# Mutating a nanobody against pyridoxamine 5'-phosphate oxidase

The target is a pyridoxamine 5'-phosphate oxidase from Chloroflexota, or possibly one domain of it, and the binder is a nanobody.

Target sequence: MNDNPRLQTERNIWLATTRPNGKPHLIPIWFVWVEERFYICTGGDSVKVKNLMANPRASVALEDGNRPLIAECTVRFVEKPFPEAVVQTFIDKFDWDIRNDSSYGALVELAPEKWLSWQSG

Starting nanobody: QVKLEESGGGLVQAGGSLRLSCAASERLAPQNSVAWFRQAPGAEREFVAVILWADGKTYYADSVKGRFTISRDNAKVTVYLQMNNLKREDTAVYFCAVDDLDIYSSSEEDYIYWGQGTQVTVSS

Structure prediction before any mutation:
């Protein structure tokens, strides 16, 4: 659906999650866009993973607020073995084979349910 | 699991210098950053400096900018904190930490691996 080239070329999303007590958490993180899903690779004990385990809803945004590209997403945790296309895209984009980092174990898929984006005319 | 070992702390006179080291037990991922935090007695742990592992960019707390320099040795998987012109208010336990793949953060909650800390004491 969304084929904006920024999804392939930009390195970061801002990821918004909700703590169990309702306090928001907002951090930047590398992502890849594969088969109409965002993927991030992050620490399994991180605040964002704990938040998503309790509430699997997130919002993501690219960095330029003058050209907003925002998605409201549902989240799932990807089981090993990781999809080859996702692994290859992390290698291509970041020179990072996420399979090699046993200290980090969570691959998170964020599926867009609602997009908010516009361009000024 | 990454284990971190700090060294280089000690007693130094005001105006002096120390160099802290933080050695990691295994390679770090490109998205990692490595930070120094410090904690004075009775205070909350506060951010000091961070280095991004992929490109070596550095960021500093305002209170140390111009006096402290963070650097890295990729081959040794080691991060350094060069502390110059030390002041009494720099007295603290200094901790190194590796983030949870959030590019970087000044908030300690976004760091998942921590060293044991090394004491720095600045005497007048």
């Amino acid at each position: 659906m969304n084929d904006n080239p920024r999804l392939q070329t930009e390195r970061n999303i801002w990821l918004a999650t909700t703590r169990p007590n309702g306090k928001p958490h907002l951090i930047p993180i590398w992502f890849v866009w594969v088969e109409e899903r965002f993927y991030i690779c992050t620490g399994g004990d991180s605040v964002k993973v704990k938040n998503l385990m309790a509430n699997p809803r997130a919002s993501v945004a690219l960095e330029d607020g003058n050209r907003p590209l925002i998605a409201e997403c549902t989240v799932r945790f990807v089981e090993k073995p990781f999809p080859e296309a996702v692994v290859q895209t992390f290698i291509d984009k970041f020179d990072w084979d996420i399979r090699n980092d046993s200290s980090y174990g969570a691959l998170v898929e964020l599926a867009p349910e609602k997009w908010l984006s516009w361009q000024s005319g | 699991q990454v284990k971190l070992e700090e060294s280089g702390g000690g007693l130094v006179q005001a105006g002096g210098s120390l160099r802290l080291s933080c050695a990691a037990s295994e390679r770090l991922a490109p998205q990692n950053s490595v930070a120094w935090f410090r904690q004075a007695p009775g205070a909350e742990r506060e951010f000091v400096a961070v280095i991004l592992w992929a490109d070596g960019k550095t960021y500093y707390a305002d209170s140390v900018k111009g006096r402290f320099t963070i650097s890295r040795d990729n081959a040794k998987v080691t991060v350094y904190l060069q502390m110059n012109n030390l002041k009494r208010e720099d007295t603290a336990v200094y901790f190194c930490a590796v983030d949870d793949l959030d590019i970087y953060s000044s908030s300690e909650e976004d760091y998942i691996y921590w060293g044991q800390g090394t004491q720095v004491t600045v005497s007048s």

The site spans strands, loops and a short stretch of helix. The target's strands present nonpolar I27, P28, I29 and W30 alongside R19, H25, C41 and T42. The helix supplies V47 and K48, and the loops include G43, S46, W96 and the segment from D101 to Y104.

Residues are numbered sequentially along each chain, without an antibody numbering scheme. All structures and binding effects described here are computed, and none has been measured.

## 1. E26N+Q31Y

The CDR1 mutant E26N+Q31Y is predicted to destabilize the complex severely. In the starting nanobody, E26 only grazes target S103, whereas Q31 lies against target I29, W30 and W96 and hydrogen bonds to the backbone of W30 and C41.

The mutant has no reliable pose, so its contacts are unknown. A bulky tyrosine may be unable to reproduce the bonds of a glutamine amide, but the two mutations cannot be judged separately. The starting design is kept.

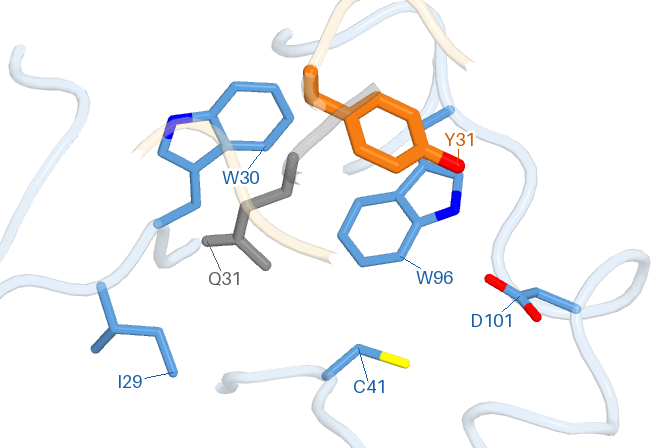
Nanobody Q31Y is shown with the old side chain in gray, the new one in orange, and target I29, W30, C41, W96 and D101 in blue. In every panel, a dashed line is a polar contact in that particular model; the text counts only contacts that most of the models share.

## 2. D100E

In CDR3, D100E is predicted to destabilize the complex. Nanobody D100 forms a salt bridge with target K48, while the glutamate mutant cannot be placed with confidence. Glutamate keeps the charge and adds one methylene group, which suggests that the reach of the side chain matters. Aspartate stays.

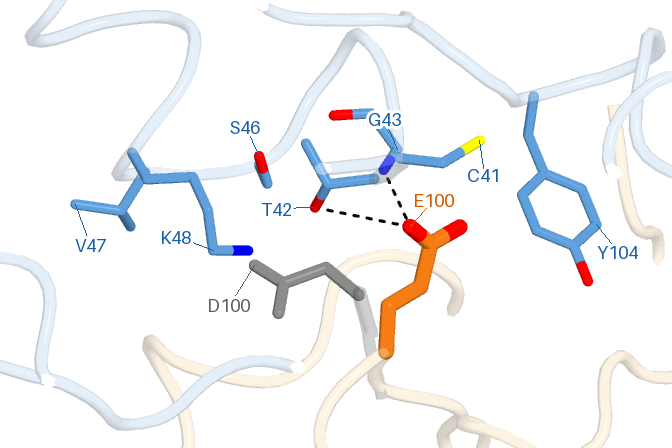
Nanobody D100E is shown with target residues including T42, G43, K48 and Y104.

## 3. R27E+N32F

Combining two CDR1 mutations as R27E+N32F gives a predicted loss of complex stability. Beforehand, nanobody R27 is in marginal contact with target D101, and N32 both rests against and hydrogen bonds to target Y104.

No dependable pose emerges for the mutant. Placing an acid near the target's aspartate could cause repulsion, and phenylalanine lacks the hydrogen-bonding groups of asparagine, so either mutation could be responsible. Neither is kept.

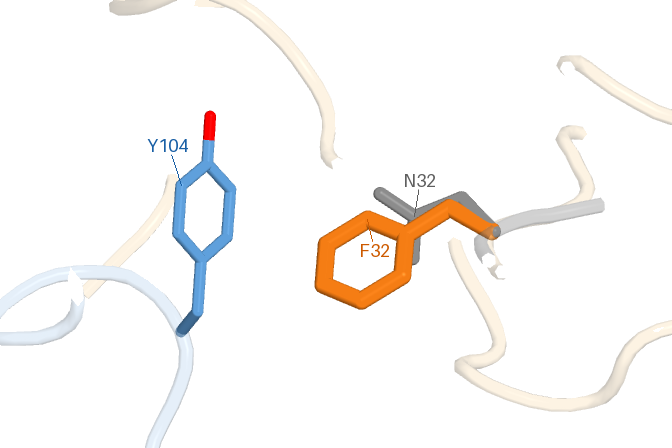
Nanobody N32F is shown beside target Y104.

## 4. A29Y+D110L

A large destabilization of the complex is predicted for A29Y+D110L. In the starting design, A29 of CDR1 nestles against target W96 and Y104, and D110 of CDR3 hydrogen bonds to target H25.

The mutant's binding mode is uncertain. Tyrosine may crowd a space that suits a methyl group, and a leucine side chain cannot hydrogen bond to histidine, but their shares of the loss are unknown. The starting nanobody remains the best design so far.

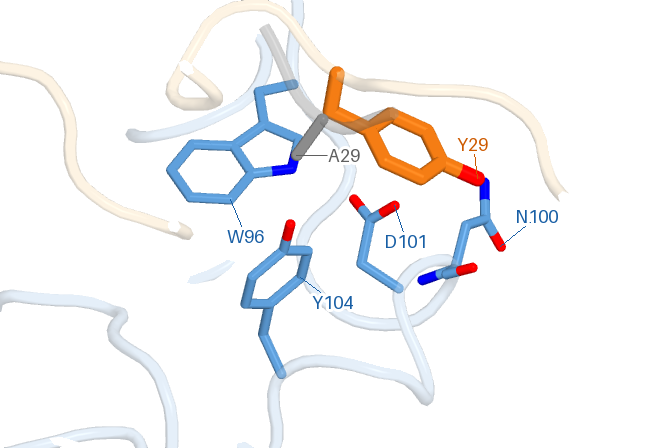
Nanobody A29Y is laid onto the earlier design's pose, with target W96, N100, D101 and Y104.

## 5. N32S

The single CDR1 mutation N32S is predicted to stabilize the complex. Asparagine touches and hydrogen bonds to target Y104, whereas the smaller serine makes no consistent contact with the target in this model. The contacts therefore do not explain the gain. N32S is carried forward.

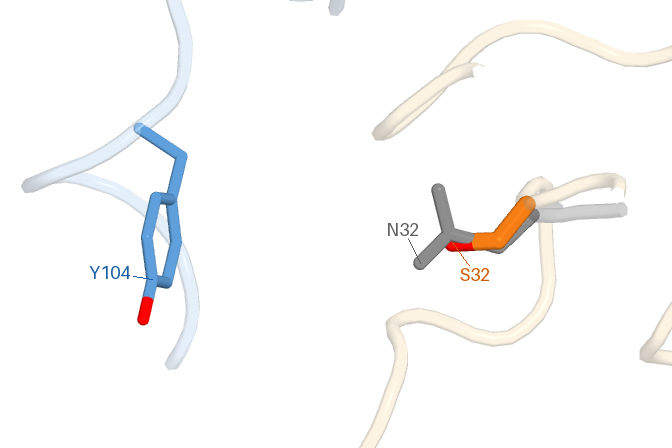
Nanobody N32S is shown next to target Y104.

## 6. D99S

Adding D99S in CDR3 is predicted to stabilize the complex greatly. Nanobody D99 has no persistent partner on the target, but S99 makes a backbone hydrogen bond to target Y104. Its neighbor D100 also gains contact with target G43.

Because the new bond involves the backbone, the side chain's effect is probably indirect: a small, neutral serine may let the loop settle closer to the target. A residue can thus be worth mutating even when it makes no contact itself. The best design so far is now N32S+D99S.

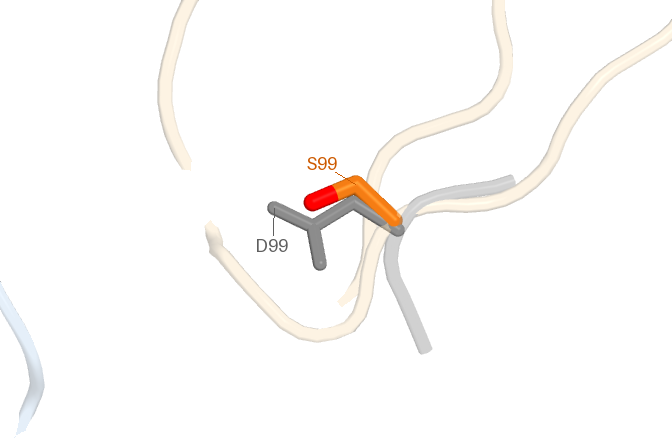
Nanobody D99S is shown alone, with no target residue close enough to be drawn.

## 7. I112L

With I112L in CDR3, the predicted stability of the complex is essentially unchanged. Isoleucine lies against target S46, and leucine keeps that contact while also reaching target Y104. Nanobody V2 gains a backbone hydrogen bond to target S103 as well. The position seems to accept either isomer, and the added contacts bring no clear benefit. I112 is retained.

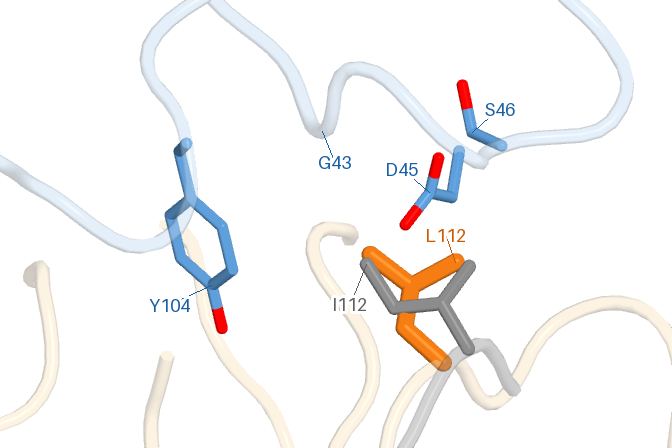
Nanobody I112L is shown with target G43, D45, S46 and Y104.

## 8. L28I+D110E

Together, the mutations in L28I+D110E are predicted to stabilize the complex. In CDR1, L28 brushes target D101, and I28 has no lasting contact. In CDR3, D110 by now only skims target H25 and I27, whereas E110 hydrogen bonds to H25.

Elsewhere, nanobody V2 gains a backbone hydrogen bond to target S103 and A29 meets target D101, while E26 loses a hydrogen bond to target S102. The longer reach of glutamate is a plausible source of the gain, but so is a shift in CDR1. Both mutations join N32S+D99S in the best design so far.

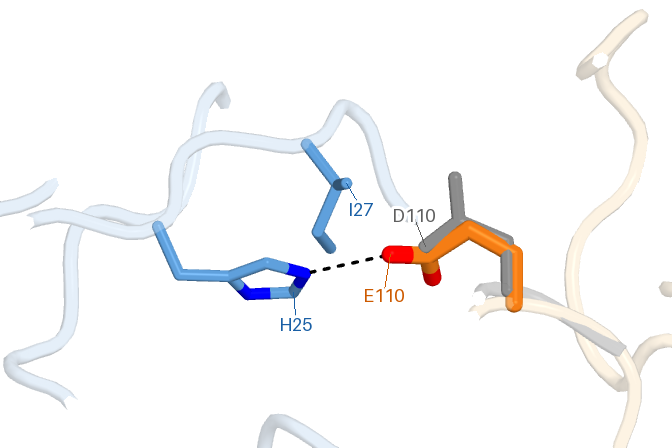
Nanobody D110E is shown with target H25 and I27.

## 9. L101F+D102G

The CDR3 mutant L101F+D102G is predicted to destabilize the complex. Nanobody L101 fits against target I27, I29 and K48. Phenylalanine keeps I27 but trades the other two for target P28. Glycine at position 102 gives up the contact with target W30, although nanobody E110 gains packing against target H25.

The flat ring may suit this patch less well than branched leucine does, or glycine may loosen the loop. The mutant cannot distinguish these explanations, and it is set aside.

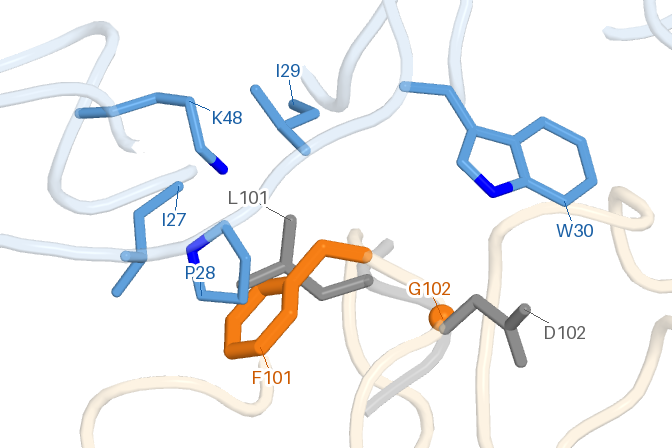
Nanobody L101F+D102G is shown with target I27, P28, I29, W30 and K48.

## 10. D100E

Made again in the best design so far, D100E is still predicted to destabilize the complex. Here nanobody D100 hydrogen bonds to target T42 and the backbone of G43, lies against G43 and Y104, and pairs with K48.

Glutamate keeps most of this, including the salt bridge, and adds packing against T42, but it loses the bond to the G43 backbone. Nanobody Q31 also loses contact with target I29. The same result in two backgrounds suggests that this polar site is matched to the shorter acid. D100 is kept.

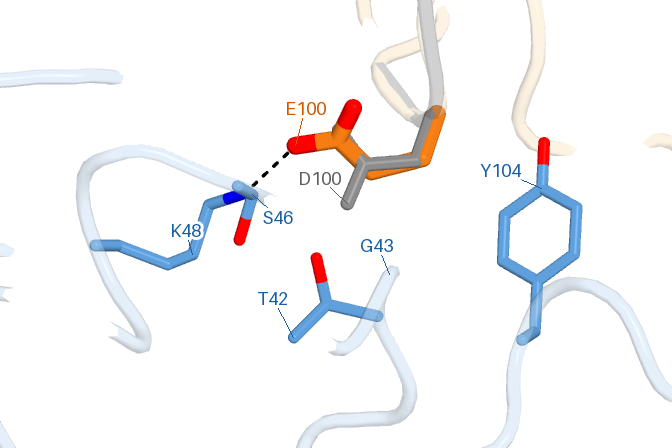
Nanobody D100E is shown among target T42, G43, S46, K48 and Y104.

## 11. E26S

In CDR1, E26S makes little difference to the predicted stability of the complex. Glutamate hydrogen bonds to target S103, while serine has no regular partner, and the backbone bond from nanobody V2 to S103 disappears too. These bonds may be worth little, as is common when water can satisfy the same polar groups. The mutation is not adopted.

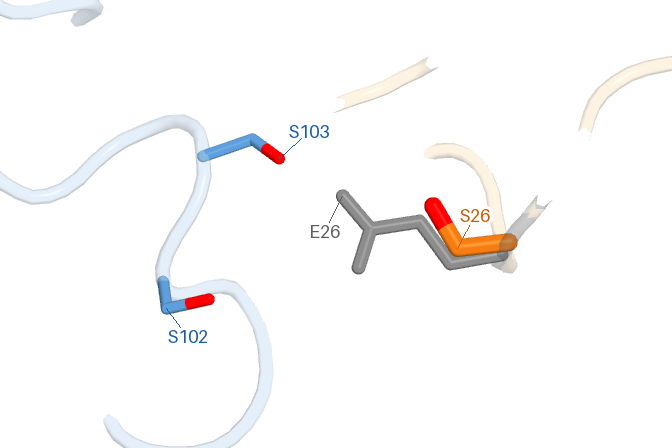
Nanobody E26S is shown with target S102 and S103.

## 12. D102N

The CDR3 mutation D102N is predicted neither to stabilize nor to destabilize the complex appreciably. Aspartate and asparagine have similar shapes, and both rest against target W30, so the negative charge appears unnecessary for this contact. D102 stays in place.

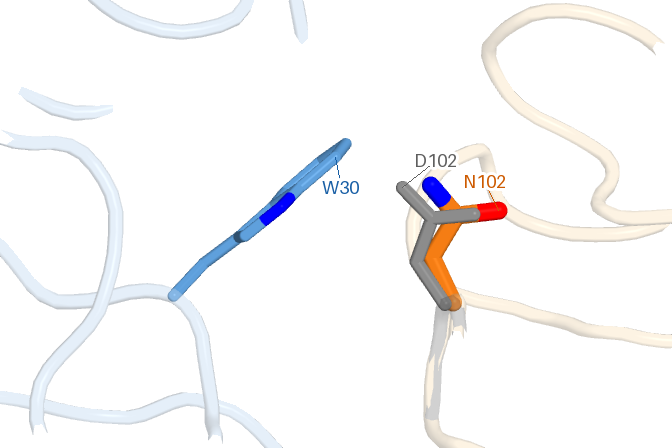
Nanobody D102N is shown beside target W30.

## 13. E26T

Predicted complex stability holds about level with E26T. Like serine, threonine loses the hydrogen bond to target S103, and the backbone bond from nanobody V2 goes with it. Meanwhile, nanobody Q31 gains a backbone hydrogen bond to target Y104, and I112 meets target D45.

These gains might offset the losses, but serine fares similarly without them, so the simpler inference is that E26 contributes little. The best design so far is unchanged.

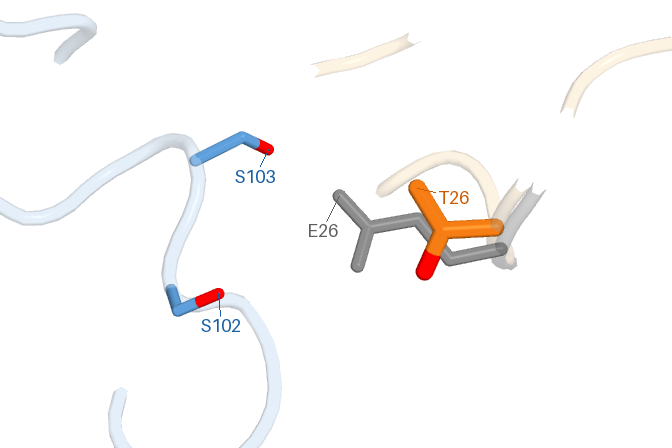
Nanobody E26T is shown with target S102 and S103.

## 14. A54I+Y113H

The mutant A54I+Y113H is predicted to leave the complex about as stable as before. At position 54 in CDR2, both alanine and isoleucine contact target W30. In CDR3, Y113 lies against target S103 and hydrogen bonds to its backbone, whereas the shorter histidine scarcely reaches it.

Nanobody E26 gains a hydrogen bond to target S102, and Q31 gains a backbone bond to target Y104. The mutations may each be neutral, or their effects may cancel. Neither is carried forward.

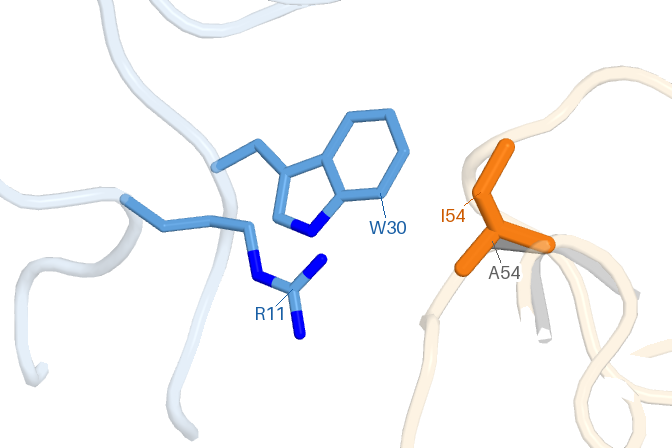
Nanobody A54I is shown with target R11 and W30.

## 15. L101G

Removing a CDR3 side chain through L101G is predicted to destabilize the complex. Leucine's contacts with target I27, I29 and K48 vanish, and new packing between nanobody D100 and target T42 does not make up for them. Leucine probably helps by covering this largely nonpolar patch, though the flexibility of glycine may add to the cost. L101 is retained.

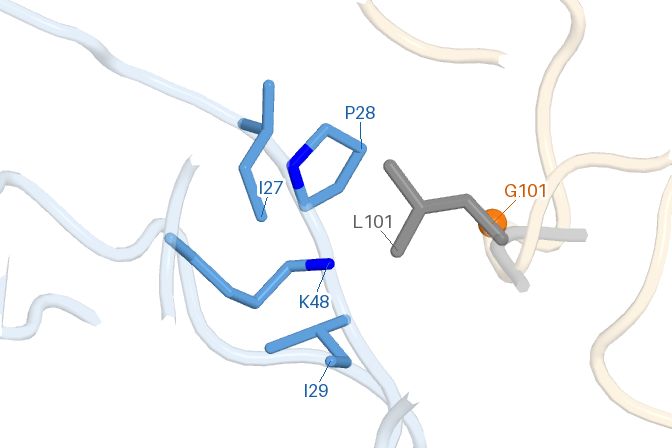
Nanobody L101G is shown with target I27, P28, I29 and K48.

## The resulting design

The best design overall is L28I+N32S+D99S+D110E. Its complex is predicted to be far more stable than the starting one, and its interface is modelled with confidence. In this model, nanobody S32 does hydrogen bond to target Y104, a contact it lacks when first introduced.

Final nanobody: QVKLEESGGGLVQAGGSLRLSCAASERIAPQSSVAWFRQAPGAEREFVAVILWADGKTYYADSVKGRFTISRDNAKVTVYLQMNNLKREDTAVYFCAVSDLDIYSSSEEEYIYWGQGTQVTVSS

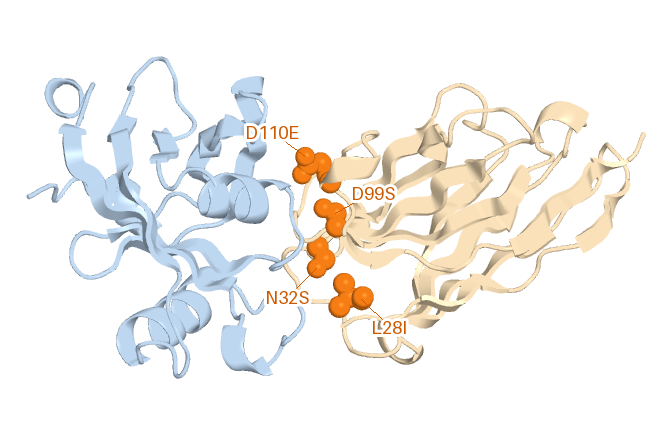
The whole final complex is shown with the target in pale blue, the nanobody in pale orange, and the side chains that differ from the start as orange spheres.

## What this target wants from a binder

The clearest predicted preferences lie in CDR3. They favor a small, neutral serine over aspartate at position 99, a short acid at 100 to engage target T42, G43 and K48, and leucine at 101 to cover target I27 and I29. Farther along the loop, E109 pairs with target R19 in the model, though it is never varied. E110 reaches target H25, with a predicted benefit shown only in combination with I28.

In CDR1, the predictions favor serine at position 32. The preferred design also keeps compact A29 and P30 against the target's aromatic residues, with the amide of Q31 bonded to the target backbone. Nanobody positions 26, 102 and 112 appear more tolerant, accepting small polar residues, asparagine and leucine, respectively.

The predictions argue against lengthening the acid at nanobody position 100 or removing the side chain at 101. They also disfavor mutants with aromatic rings at 29, 31, 32 or 101, although each of these carries a second mutation that may share the blame. Overall, they favor side chains whose size and reach match the site over those that merely add bulk or contacts.